A binder at this site must cover three kinds of surface at once: strands bearing small or aliphatic side chains and histidines, loops rich in aspartate, and a helix presenting glutamine and tyrosine. The target is a DUF1491 family protein from Alphaproteobacteria, possibly a single domain of it, and the binder is a nanobody.

Target sequence: MVGRKDLSQRGSVTGKKTVGVPIFNLMSRLTTTMLVAGVMAEANQERVTMVLEHRGDNDRGAILVKLENSDGMMRVEARHHDPDKGAVWAAIHQDDWIESHVATGLVEKQMRYDADCWVVAIETSRGTNPFAQYDRDHI

Starting nanobody: EVQLVESGGGLVQAGGSLRLSCVASGITVSKHTMAWYRQPPGNERDWVATILRQIIIYADSVKGRFTVSRDNAKNTLYLQMNSLEPEDTATYYCWDSDTQIWGQGTLVTVSS

Backbone model:
């Protein structure tokens, strides 16, 4: 019963309930720049190698993460928002781990279509995404 | 007032195709993160796909079969569903992440 009553209530209620909080959230909303910087700072404390390969739109740019495992295989993940789970990450390709040249091609294609997209490269021995961990800890 | 109105649902045989539409008003589709969700009868809502600027991501269960697109002139988000299976039977919802507004849904029934 996921959508009906919530949709009706949401339209009315959202506008009222967030007067004090939305002003700070809108004015101090975490920009993409701040999010990336926060993740990189926390990853650095845990000795995770992370490189900003492309800077996107400061405020609302999409984020692509290239994860490289110890075998040199890659995943390319994008951040999106789920109404129940908050920030979630999913691969933009069908196969689980892909060859490096395939991942590079996918990212180059996305940047041609959306130059505002951020690209962060991450070496991950466990196949985990530090952005996903940060989202769980801070959102 | 923000509104999302889905259409295009109906009855289709397994292996068939349908295209769902989500017509938006009060927002500009190309500037928002939007998604398709579905709720099978008697079950929890499942994520289907998200379009975030030019990046489109899909749930594993629909990759290769479903395609999201939009028509900016019509302010409309589409879900092209191919190779439909009975397990795809659900009410499909359009959702705008930025405003958290849901559409009212359109029912898709896939018969074997």
């Amino acid at each position: 019963m996921v959508g009906r009553k919530d949709l009706s209530q949401r339209g009315s209620v959202t506008g009222k309930k967030t007067v004090g909080v939305p002003i700070f959230n809108l004015m101090s909303r975490l920009t993409t720049t701040m999010l990336v910087a926060g993740v990189m700072a926390e990853a650095n404390q845990e000795r995770v190698t992370m490189v900003l390969e492309h800077r996107g739109d400061n405020d609302r740019g999409a984020i692509l993460v290239k994860l490289e495992n110890s075998d040199g295989m890659m995943r390319v993940e994008a951040r999106h928002h789920d109404p129940d789970k908050g920030a979630v990450w999913a691969a933009i390709h069908q196969d689980d781990w892909i060859e490096s040249h395939v991942a590079t091609g996918l990212v180059e294609k996305q940047m041609r279509y959306d130059a505002d997209c951020w690209v962060v490269a991450i070496e991950t021995s466990r196949g985990t995404n530090p952005f996903a961990q940060y989202d769980r800890d801070h959102i | 007032e923000v509104q999302l109105v889905e259409s295009g649902g109906g009855l289709v045989q397994a292996g068939g195709s349908l295209r769902l539409s989500c017509v938006a008003s009060g927002i500009t589709v190309s500037k928002h993160t939007m998604a398709w969700y579905r709720q099978p009868p008697g079950n929890e809502r499942d994520w289907v796909a998200t379009i975030l600027r030019q990046i489109i991501i899909y749930a594993d269960s629909v990759k290769g079969r479903f395609t999201v697109s939009r028509d900016n002139a019509k302010n409309t988000l589409y879900l092209q569903m191919n190779s439909l299976e009975p397990e795809d039977t659900a009410t499909y919802y359009c959702w705008d992440s930025d405003t958290q507004i849901w559409g009212q849904g359109t029912l898709v029934t896939v018969s074997s």

All structures and binding effects here are computed, not measured. Numbering is sequential along each chain rather than following an antibody scheme. Mutations are always in the binder, and each design is built on, and compared with, the best design so far.

## Design 1

What does R53E/D98Q do? The binder's Arg53, in CDR2, forms salt bridges with the target's Asp114 and Asp116, while Asp98 in CDR3 grazes the target's Arg60.

Prediction: The predicted effect is negative, and no reliable binding pose emerges. Glutamate may be repelled by the two aspartates, though D98Q could also contribute.

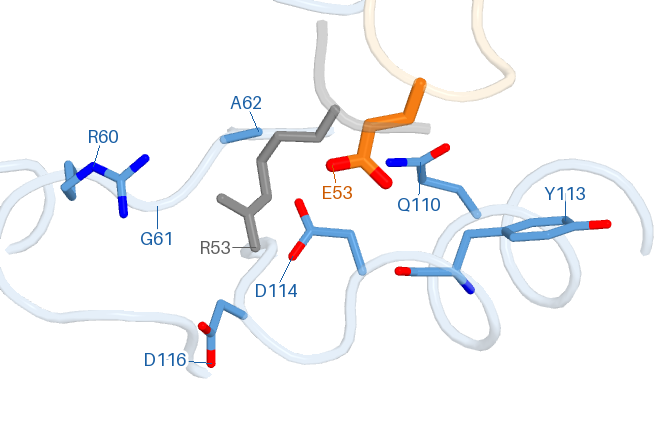
R53E near the target's Asp114 and Asp116, with the old side chain gray, the new one orange and target residues blue. Here and below, any dashes link polar atoms that lie close in one sampled model; the description keeps to bonds found in a majority of the models.

## Design 2

How does T50F fare? Thr50 in CDR2 rests against the target's His80 and hydrogen-bonds to it.

Prediction: The modelled interface deteriorates, leaving the binder's placement uncertain. Phenylalanine has no hydroxyl to make that bond and may be too bulky here.

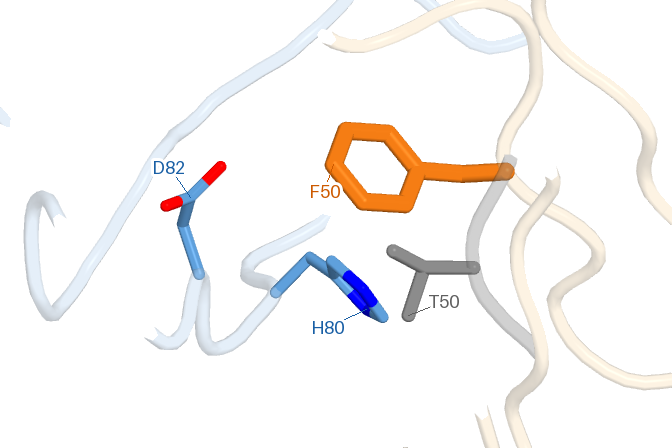
T50F with the target's His80 and Asp82.

## Design 3

What follows from I57G/Q100S? Ile57 in CDR2 lies against the target's His80, Ala90 and Ile92, and Gln100 in CDR3 against its Arg10.

Prediction: Predicted affinity decreases, with no dependable pose. Glycine probably leaves a nonpolar patch uncovered, but its effect cannot be separated from that of Q100S.

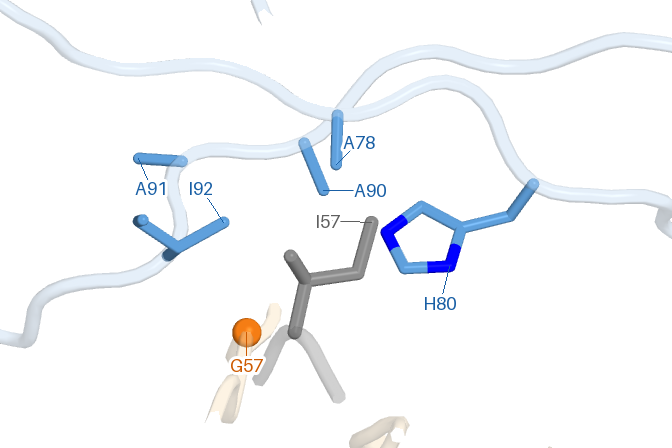
I57G with the target's His80, Ala90 and Ile92.

## Design 4

What happens with R53G alone? It removes the side chain that pairs with the target's Asp114 and Asp116.

Prediction: Predicted affinity is about the same. The binder shifts, and Gly53 only brushes the target's Gln110 and Tyr113. The backbone of the binder's Gln54 gains a hydrogen bond to Gln110, and its Ile55 reaches the target's Ile92. These contacts may offset the lost salt bridges.

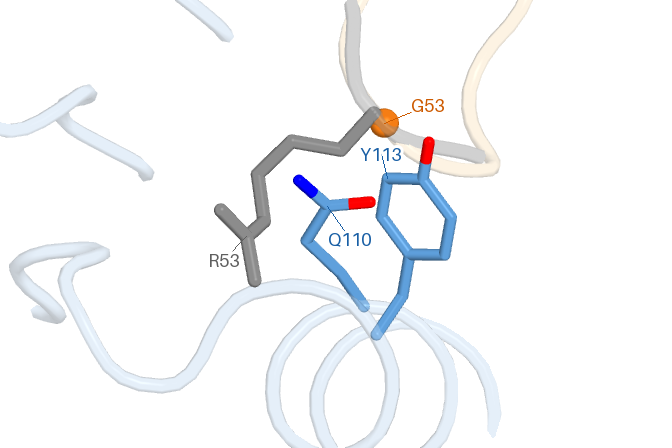
R53G with the target's Gln110 and Tyr113, the old binder laid onto the new pose.

## Design 5

What is the effect of R53D/Q100W? Arg53 again gives up its two aspartate partners, and Gln100 contacts the target's Arg10.

Prediction: The pair is predicted to destabilize the complex, and the pose is unresolved. Both designs with an acid at 53 lose ground where glycine alone does not, which suggests repulsion, although each carries a second mutation.

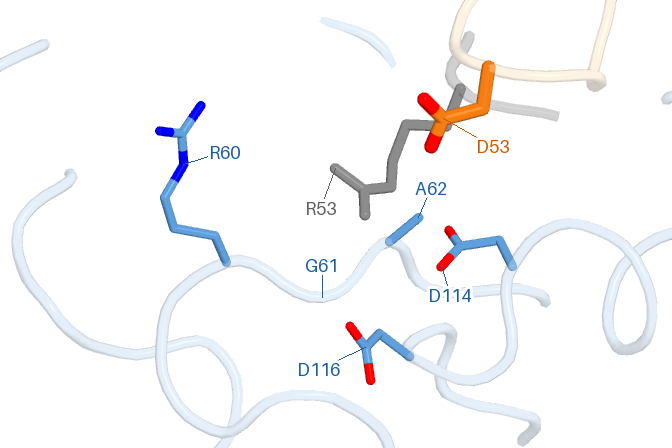
R53D with the target's Asp114 and Asp116.

## Design 6

How does CDR3 respond to S97D/Q100R? Ser97 makes only glancing contact with the target's His81, and Gln100 lies against its Arg10.

Prediction: The predicted effect is negative, with no trustworthy pose. An arginine near Arg10 could be repelled, but either mutation may be responsible.

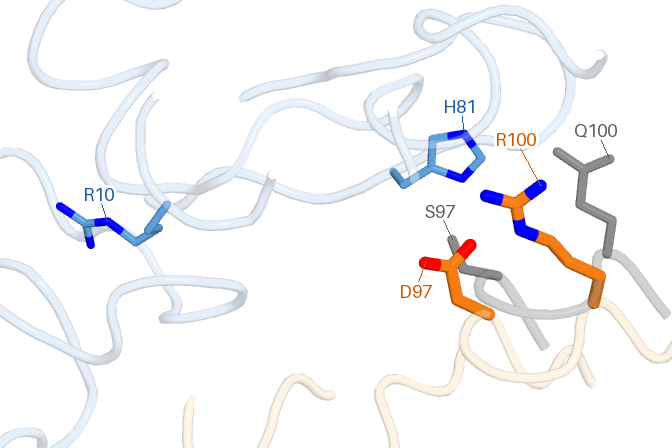
S97D/Q100R with the target's Arg10 and His81.

## Design 7

What does I55Y change? Ile55 in CDR2 sits against Leu64 on a target strand.

Prediction: Predicted affinity decreases, and the binder cannot be placed with confidence. A long ring with a polar tip may fit this spot less well than a compact aliphatic group.

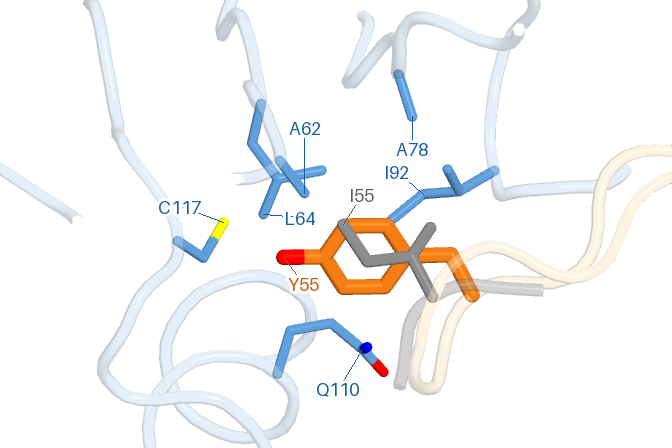
I55Y with the target's Leu64, Ala78, Ile92 and Gln110.

## Design 8

Where does Q54T lead? Gln54 in CDR2 contacts the target's Tyr113 and Asp114.

Prediction: The modelled interface improves, making this the best design so far. The pose shifts, and Thr54 keeps the Tyr113 contact but not the one with Asp114. The shorter side chain may let the loop settle more comfortably against the helix. Q54T is carried forward.

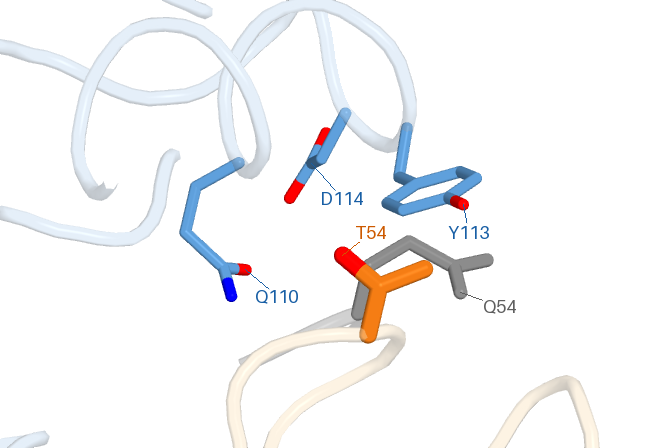
Q54T with the target's Gln110, Tyr113 and Asp114.

## Design 9

What comes of W95F? Trp95 in CDR3 rests on the target's His81 and Pro83.

Prediction: This mutation is predicted to destabilize the complex, and no clear pose remains. The smaller ring probably covers the histidine and proline less fully.

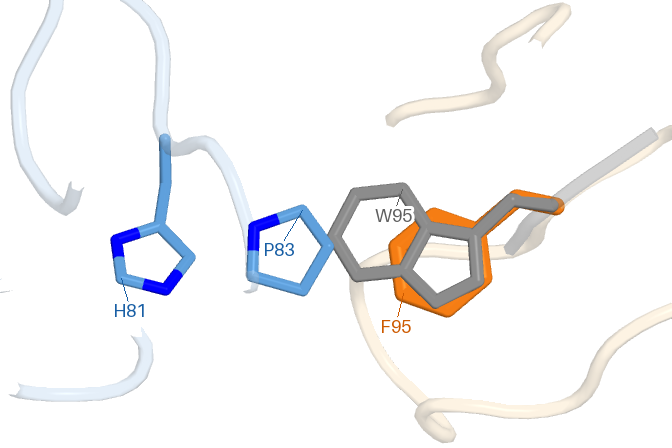
W95F with the target's His81 and Pro83.

## Design 10

How does I56N/S97K compare? Ile56 in CDR2 just reaches the target's Ile92, and Ser97 just reaches its His81.

Prediction: Predicted affinity decreases, and the pose is uncertain. Such faint original contacts do not explain the loss.

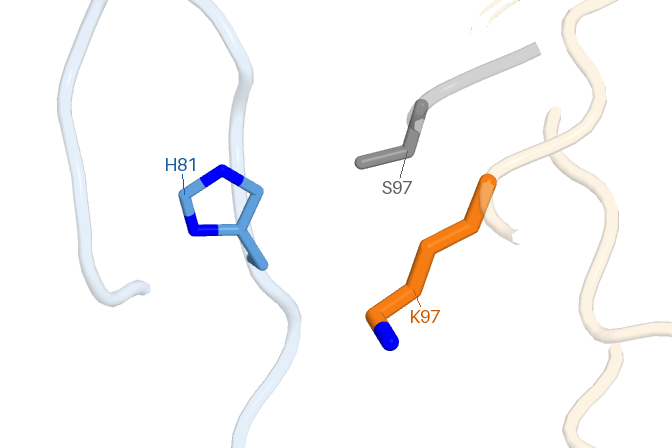
S97K with the target's His81.

## Design 11

What results from I55H/I56Y? Ile55 now lies against the target's Leu64 and Gln110, while Ile56 skims its Ile92.

Prediction: The modelled interface deteriorates sharply, with no reliable pose. Histidine may suit the surface around Leu64 as poorly as tyrosine appears to, though I56Y could add to the loss.

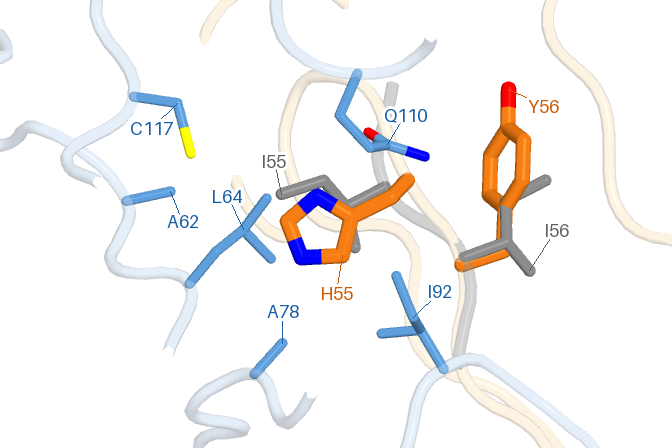
I55H/I56Y with the target's Leu64, Ile92 and Gln110.

## Design 12

What about I55T/S97G? Ile55 contacts the target's Leu64 and Gln110, and Ser97 grazes its His81.

Prediction: The predicted effect is strongly negative, and the pose is unresolved. Threonine keeps isoleucine's branching but offers less nonpolar surface, and glycine may loosen CDR3. Either could matter.

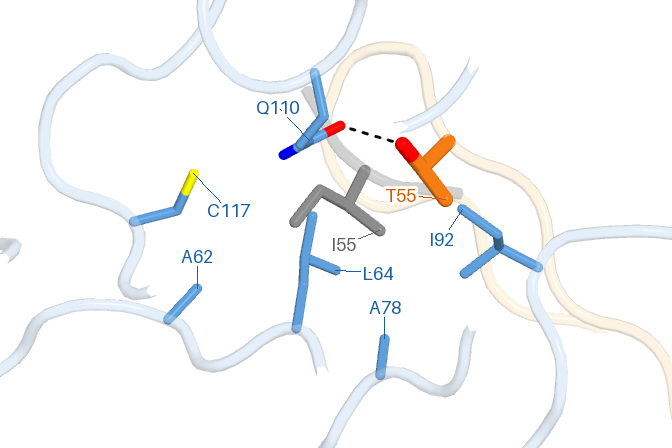
I55T with the target's Leu64, Ala78 and Gln110.

## Design 13

How does R53G/S97M behave alongside Thr54? Here Arg53 forms a salt bridge with the target's Asp114, and Ser97 lightly touches its His81.

Prediction: Predicted affinity decreases steeply, with no dependable pose. R53G alone makes little difference in the starting nanobody, so either S97M is costly or the salt bridge matters more once Thr54 is present.

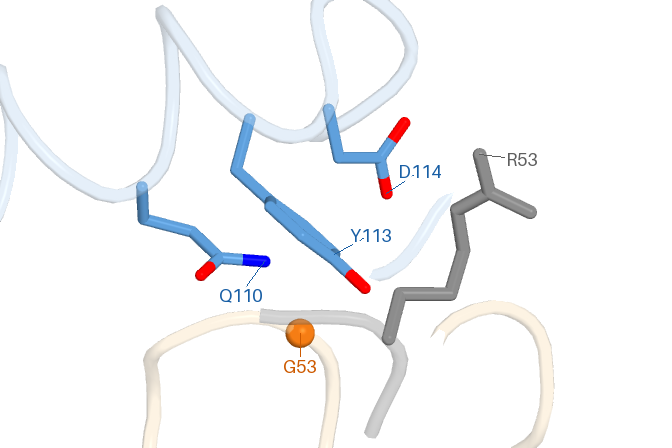
R53G with the target's Gln110, Tyr113 and Asp114.

## Design 14

What does T54R/I56T do to CDR2? Thr54 rests on the target's Tyr113, and Ile56 brushes its Ile92.

Prediction: The modelled interface deteriorates, although both new residues keep those contacts. The binder's Ile55 gains contact with Ile92, while its Leu52 loses contact with the target's His80. A long side chain at 54 may seat the loop less well, but I56T clouds the comparison.

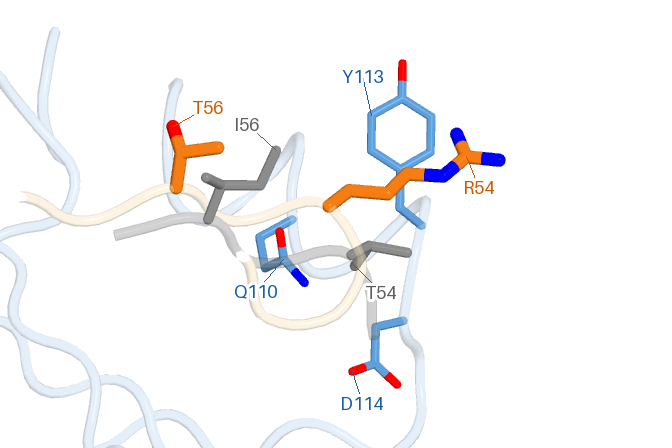
T54R/I56T with the target's Gln110, Tyr113 and Asp114.

## Design 15

What is the outcome of R53K/I56K? Arg53 pairs with the target's Asp114, and Ile56 has only a marginal contact with its Ile92.

Prediction: The pair is predicted to stabilize the complex, and both mutations join the best design so far. Lys53 forms salt bridges with Asp114 and Asp116, while Lys56 has no lasting target contact. The binder's Asp98 also gains a salt bridge with the target's Arg60. Better charge pairing is a plausible cause, but neither mutation is tested alone.

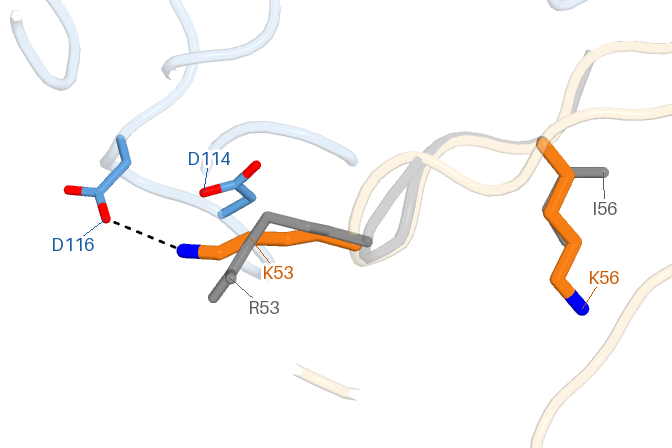
R53K/I56K with the target's Asp114 and Asp116.

## Design 16

What does Q100E bring? At this stage Gln100 only skims the target's His81.

Prediction: The modelled interface is essentially unchanged, and the mutation is not kept. Glu100 touches His81 just as lightly, so its charge seems to find no useful partner.

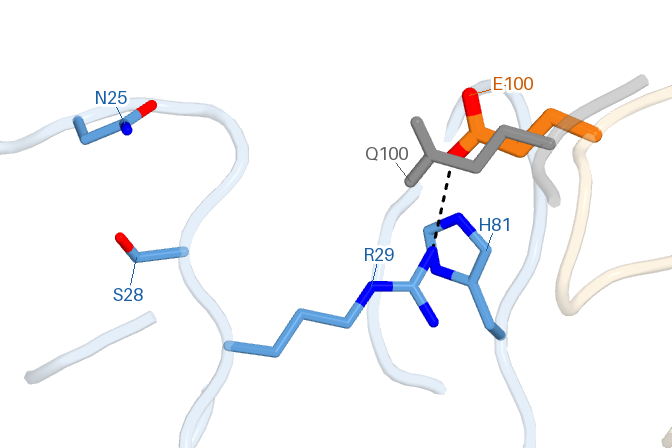
Q100E with the target's Arg29 and His81.

## Design 17

How does I57L turn out? Ile57 lies against the target's His80, Ala90 and Ile92.

Prediction: Predicted affinity increases greatly, and the mutation is kept. Leu57 retains all three contacts and adds the target's Ala78, although the salt bridge from the binder's Asp98 to Arg60 disappears. Leucine branches farther from the backbone, which probably fits this patch better.

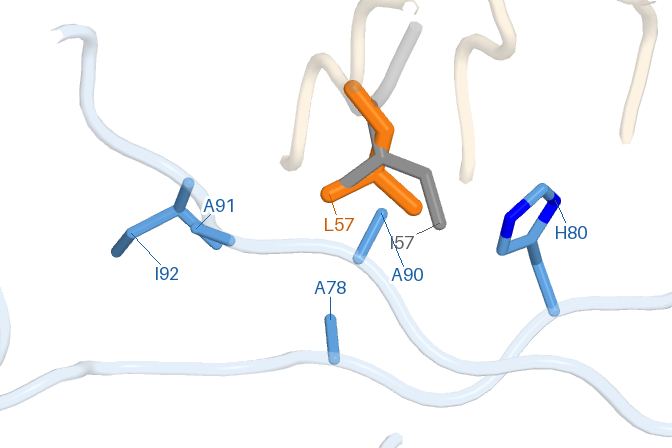
I57L with the target's Ala78, His80, Ala90 and Ile92.

## What this target wants

The best design overall carries R53K/Q54T/I56K/I57L. Its modelled interface is confidently placed and far better than the starting one.

Final nanobody: EVQLVESGGGLVQAGGSLRLSCVASGITVSKHTMAWYRQPPGNERDWVATILKTIKLYADSVKGRFTVSRDNAKNTLYLQMNSLEPEDTATYYCWDSDTQIWGQGTLVTVSS

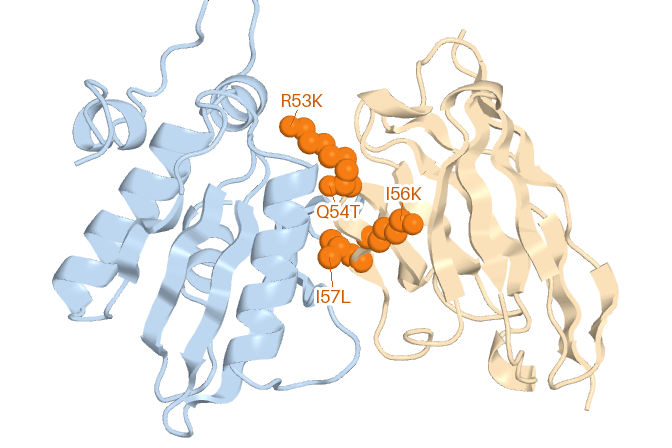
The final complex, with the target pale blue, the binder pale orange and side chains that differ from the start as orange spheres.

The predictions favor aliphatic CDR2 side chains on the target's strands: leucine at 57 over Ala78, His80, Ala90 and Ile92, and isoleucine at 55 against Leu64 and Ala78. They favor threonine at 54, which in the final model rests on the target's Tyr113 and hydrogen-bonds to its Gln110. Lysine at 53 suits the target's Asp114, though its benefit is seen only together with the binder's Lys56.

The binder's Thr50 is best left bonded to the target's His80, and its Trp95 over His81 and Pro83. The framework supplies further contacts, none tested by mutation. From the binder, Tyr37 hydrogen-bonds to Asp82, Arg45 pairs with Asp84, Trp47 covers His80 and Ala90, Lys63 bonds to the His93 backbone, and Trp102 rests on Pro83.

The predictions argue against phenylalanine at binder positions 50 and 95, and tyrosine at 55. With less certainty, because these come from paired mutations, they also disfavor acids at 53, arginine at 54, histidine or threonine at 55, glycine at 57 and replacing Ser97.